The target is a peptidylprolyl isomerase: IGFEEDTIAKNRTGTQPTATSNVTVAYKGYFTNGTTFDQSDSAGISFGLNQVIKGWTEGIPHFKTGGSGILLVPSHLGYGNNAMGPIPGGSALIFDVKLISVN

The starting binder is a nanobody, numbered sequentially along its chain: QVQLQESGGGLVQSGGSLRLSCAASRNDIGFLAAGWYRQAPGNQRELVASIIGFHSTYYVDSVKGRFTISRDIAENTVYLQMNSLNPEDTAVYYCKGLFWEDDELVTYWGKGTQVTVSS

All structures and binding outcomes here are computed predictions, not measurements.

What does H55Y, in the binder's CDR2 loop, do to predicted binding?

Result: The mutant is predicted to bind far more tightly. Histidine's hydrogen bond to target Y27 is lost, but tyrosine keeps the backbone bond to target D38 and lies against Q39, S40 and I45. The larger ring probably covers this surface better. H55Y enters the baseline, the best design so far, on which each new mutant is built.

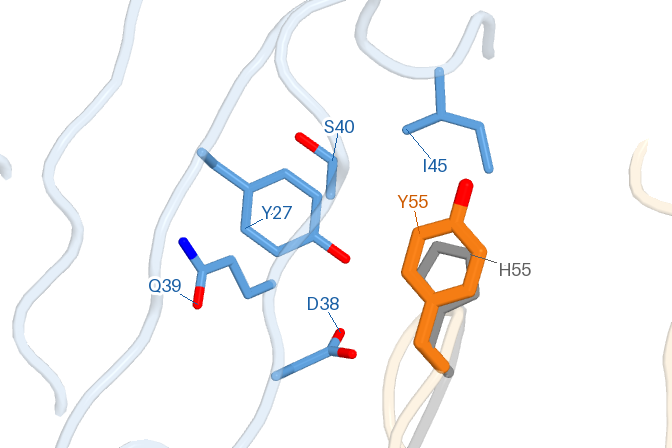
H55Y with target Y27, D38, Q39, S40 and I45, showing the old side chain in gray, the new in orange and the target in blue. The close-ups each come from a single predicted structure, whose polar contacts are dashed; the discussion ignores those that don't recur across predictions.

How does L32Y in CDR1 compare with this baseline?

Result: It is a far poorer predicted binder and is dropped. Leucine nestles among target V52, I53 and Y79, whereas the mutant cannot be placed reliably. Tyrosine may be too bulky or polar for this hydrophobic site.

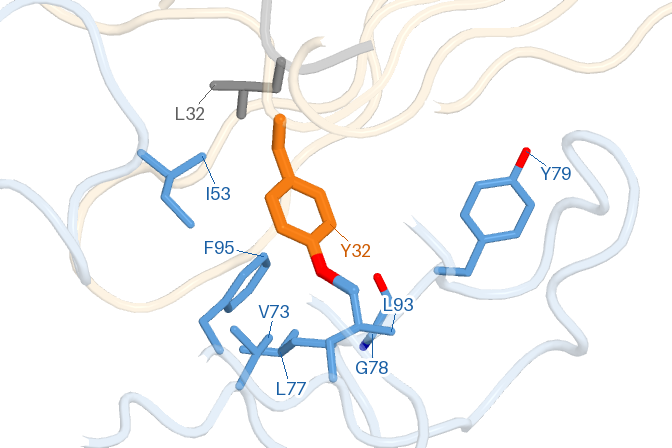
L32Y near target I53, L77 and Y79.

What about D28E/F54V, spanning CDR1 and CDR2?

Result: The calculation strongly disfavors the pair, so neither swap is kept. In the baseline, binder D28 makes a backbone hydrogen bond to target N50, and binder F54 rests against target Y27, I45, F47 and V52. The mutant has no dependable modelled arrangement. Valine plausibly underfills that pocket, though the swaps are not separated.

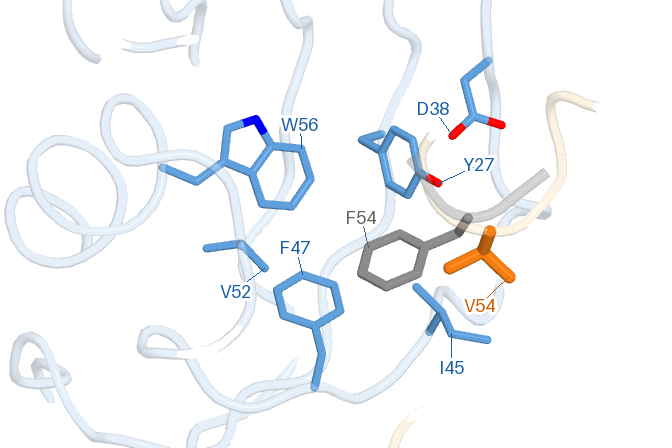
F54V among target Y27, I45, F47 and V52.

What happens when the CDR1 swaps D28S/L32Y are combined?

Result: Predicted binding is much weaker, and the baseline stands. No convincing complex emerges to show what becomes of the contacts with target N50, V52, I53 and Y79. L32Y alone has a similar effect, so this says little about serine.

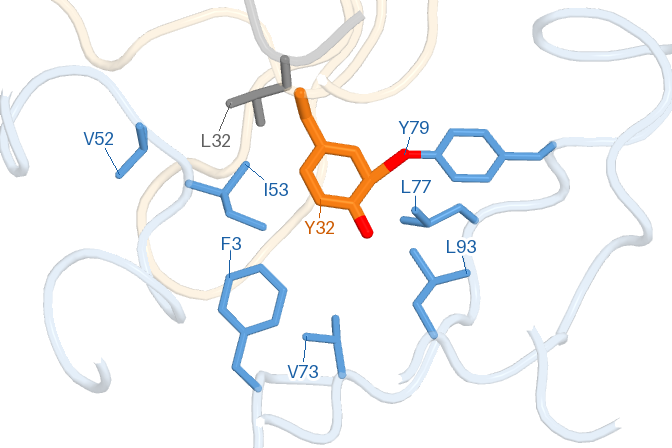
L32Y with target V52, I53 and Y79.

How does F31H/A33Y, also in CDR1, fare?

Result: This mutant is strongly disfavored by the calculation and is set aside. Binder F31 only grazes target Q51, and binder A33 only grazes target M84, so lost contacts hardly explain the result. Tyrosine might crowd the interface, or histidine might unsettle the loop, but the mutant's placement is too uncertain to tell.

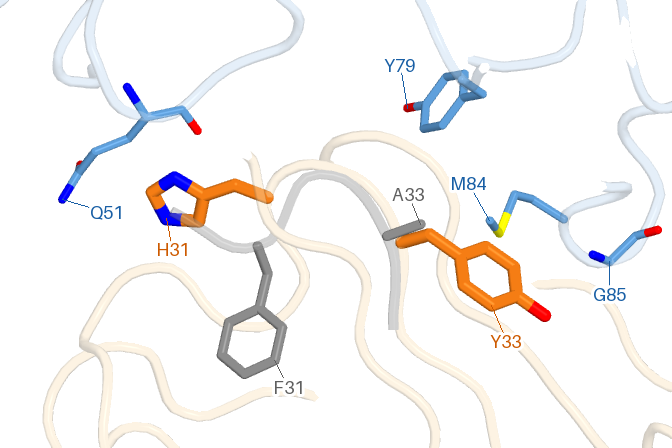
F31H/A33Y beside target Q51, Y79, M84 and G85.

What follows from F54Y/L105I, in CDR2 and CDR3?

Result: The mutant is predicted to bind far more weakly, and both swaps are dropped. Binder F54 occupies the largely hydrophobic pocket around target I45 and F47, while binder L105 leans on target Y79. Burying a hydroxyl could be costly, as could moving leucine's branch point. Without a trustworthy structure or separate swaps, the cause stays open.

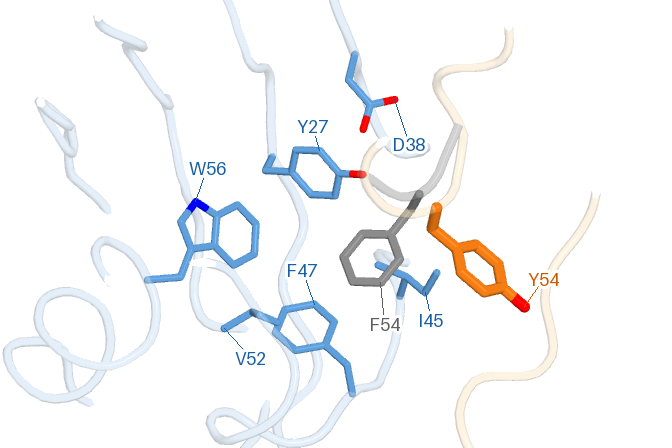
F54Y with target Y27, D38, I45 and F47.

What is the effect of L98F in CDR3?

Result: It makes a much poorer predicted binder, so leucine stays. Leucine touches target Y79 and N82, while phenylalanine touches N82 and M84. Despite some new contacts elsewhere, binder S50 loses its hold on target M84, and binder F54 loses target V52. The larger ring seems to disturb the surrounding fit.

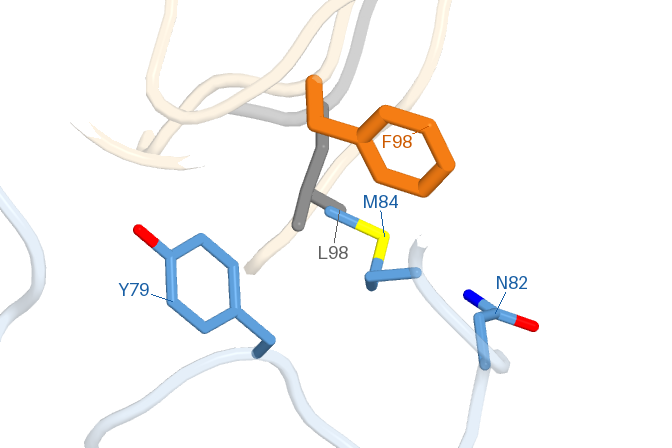
L98F beside target Y79, N82 and M84.

Does W100N, further along CDR3, change the prediction?

Result: Predicted binding is about the same, and the swap is not adopted. Tryptophan lies against target K54, which asparagine scarcely reaches. Meanwhile binder D103 gains a salt bridge to that lysine, perhaps offsetting the lost packing.

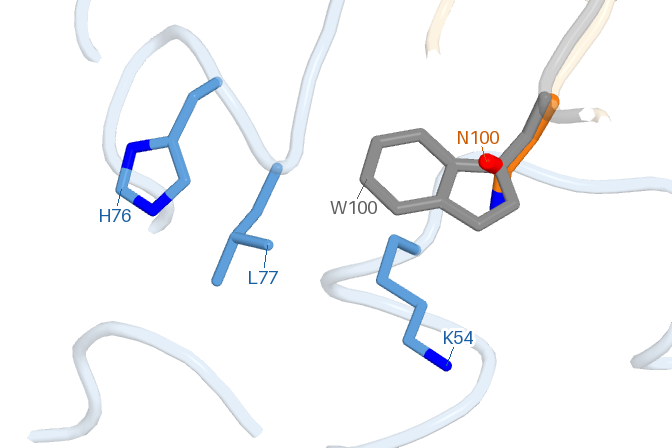
W100N near target K54, H76 and L77.

How does the calculation treat A33L/T107N, in CDR1 and CDR3?

Result: It favors the mutant, and both swaps join the baseline. Where alanine only brushes target M84, leucine presses against both M84 and Y79. Asparagine turns threonine's marginal contact with target N82 into a hydrogen bond. Either gain or both may outweigh the losses, which include hydrogen bonds from binder S50 and G53 to target M84 and Y79, respectively.

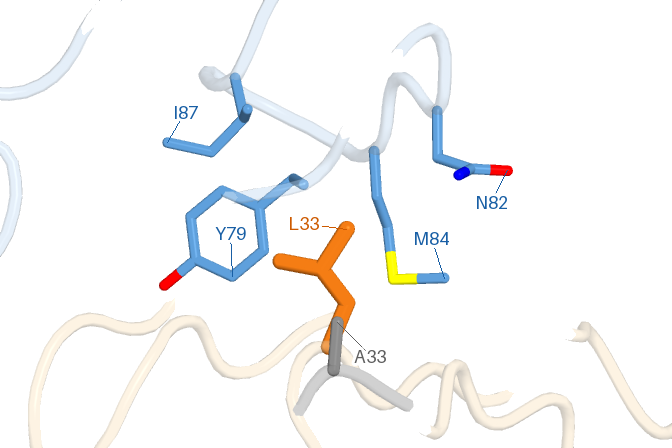
A33L with target Y79, N82, M84 and I87.

What do two histidines, D28H/L98H, do to this baseline?

Result: They greatly weaken predicted binding and are not kept. Binder position 28 retains its backbone bond to target N50. Binder H98 gives up leucine's contact with target Y79 and hydrogen-bonds to target N82, which loses its bond to binder N107. L98F also loses the Y79 contact, which suggests, without proving, that position 98 is responsible.

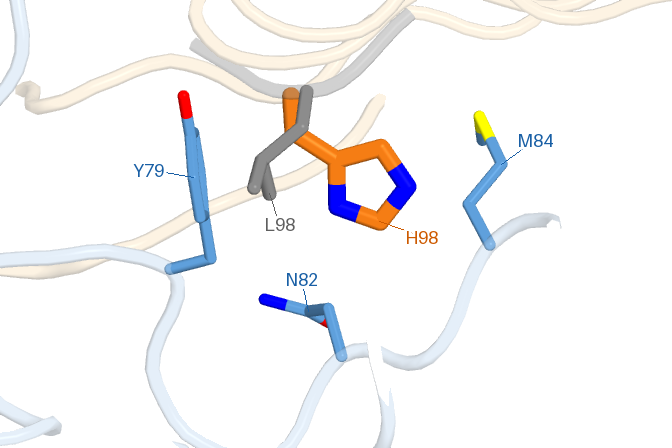
L98H beside target Y79, N82 and M84.

Where does D28Q/F54T, in CDR1 and CDR2, leave the design?

Result: It is a far poorer predicted binder, so the baseline is unchanged. Glutamine lacks the backbone bond to target N50. Threonine merely skims target I45 in the pocket that phenylalanine fills, and neighboring binder Y55 loses contacts with target Y27, D38 and Q39. The emptied pocket is a likely cause, although D28Q may contribute.

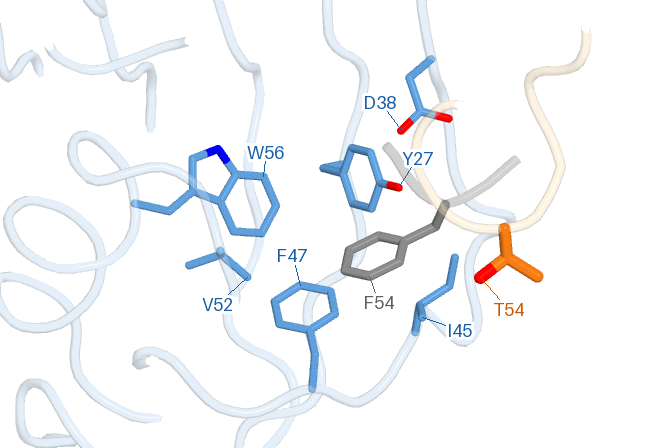
F54T among target Y27, D38, I45, F47 and V52.

What comes of shortening two CDR2 side chains with I52A/S56G?

Result: Tighter binding is predicted, and both swaps are carried forward. Isoleucine contacts target F37, P86 and I87, whereas alanine retains only I87. Glycine gives up serine's hydrogen bond to the backbone of target F37 but keeps its own backbone bond to D38. These losses do not explain the gain; perhaps smaller residues let the loop settle with less strain.

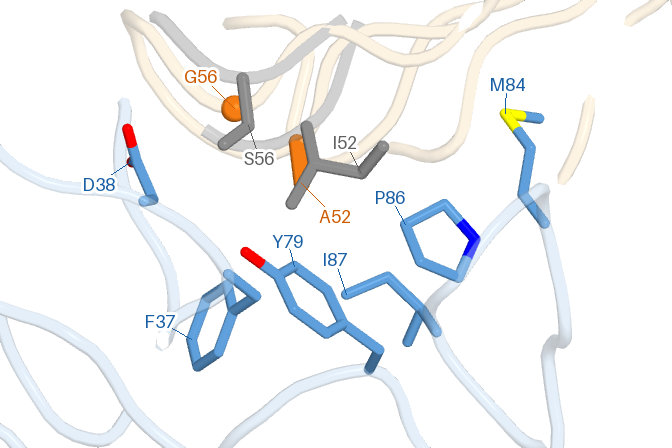
I52A/S56G with target F37, D38, P86 and I87.

How much does I29L in CDR1 matter?

Result: The calculation shows no real preference, and isoleucine remains. It lightly brushes target N50 and Q51, and leucine brushes only Q51. Exchanging similar side chains probably matters little at the edge of the interface.

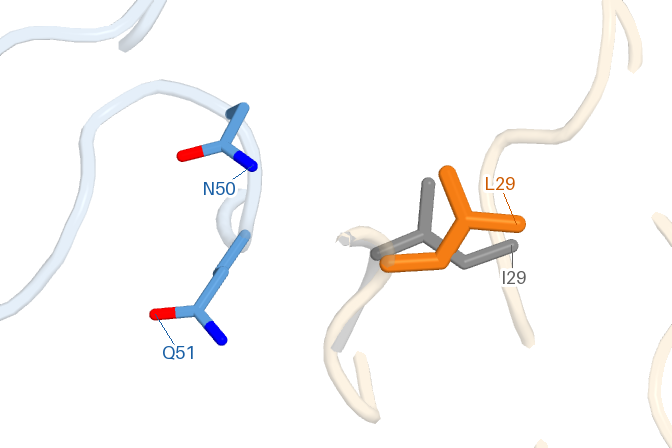
I29L near target N50 and Q51.

What if L32D/Y58K introduces charges into CDR1 and CDR2?

Result: The mutant is predicted to bind much more weakly and is discarded. In the baseline, binder L32 meets target V52, I53 and Y79, and binder Y58 covers target G85 and P86. No reliable binding geometry is found for the mutant. Burying aspartate in a hydrophobic site is a plausible penalty, but lysine's share is unknown.

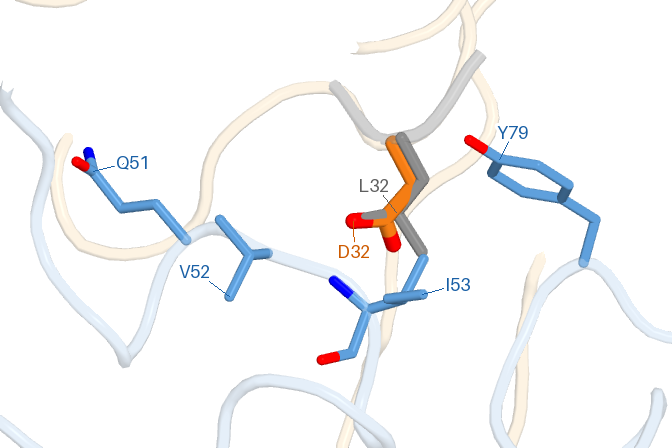
L32D, overlaid on the earlier design's pose, with target Q51, V52, I53 and Y79.

How does the CDR2 pair A52T/G56S compare with the baseline?

Result: The calculation heavily disfavors it, so alanine and glycine stay. Threonine keeps the contact with target I87 and adds a hydrogen bond to D38, while serine regains its bond to the backbone of target F37. However, binder F54 loses its backbone bond to target D38, and binder framework residue I73 parts from target I45. The added bulk may shift the loop at a cost that the new bonds cannot repay.

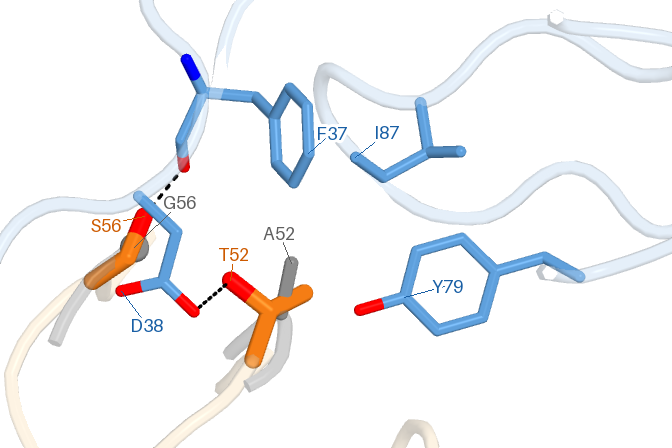
A52T/G56S beside target F37, D38, Y79 and I87.

What does exchanging rings in CDR2 and CDR3, with Y58H/W100Y, do?

Result: Predicted binding is essentially unchanged, and neither swap is taken up. Histidine keeps the contact with target P86 but not G85, and tyrosine lies against target K54 as tryptophan does. Both sites appear to accept another ring, at least in this combination.

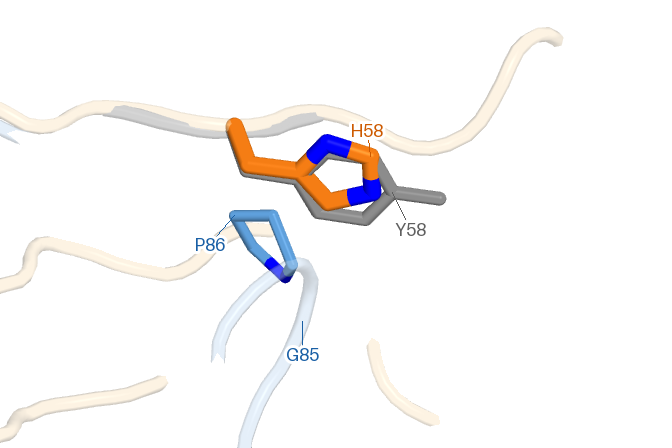
Y58H with target G85 and P86.

The best design overall carries A33L/I52A/H55Y/S56G/T107N and is a far better predicted binder than the start: QVQLQESGGGLVQSGGSLRLSCAASRNDIGFLLAGWYRQAPGNQRELVASIAGFYGTYYVDSVKGRFTISRDIAENTVYLQMNSLNPEDTAVYYCKGLFWEDDELVNYWGKGTQVTVSS

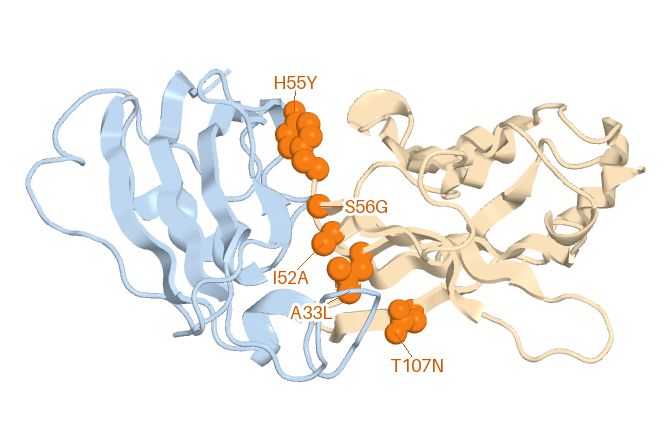
The whole final complex, with the target pale blue, the binder pale orange and side chains that differ from the start as orange spheres.

Against this target, the predictions favor a closely fitted hydrophobic center. Binder F54 fills the pocket formed by target Y27, I45, F47 and V52, and leucines at binder positions 32, 33, 98 and 105 surround target Y79. Tyrosine at binder position 55, spread over target Q39, S40 and I45, is the one gain traced to a single swap. Binder L33 is favored together with N107, which hydrogen-bonds to target N82. The small binder residues A52 and G56 are likewise favored as a pair, in a loop whose backbone bonds to target D38. Binder positions 29, 58 and 100 appear more tolerant.

The predictions argue against tyrosine at binder position 32 and phenylalanine at 98. On the less direct evidence of paired swaps, they also discourage replacing F54 or placing aspartate at 32, tyrosine at 33 or histidine at 98. Added hydrogen bonds are no guarantee of tighter predicted binding when the surrounding fit is disturbed.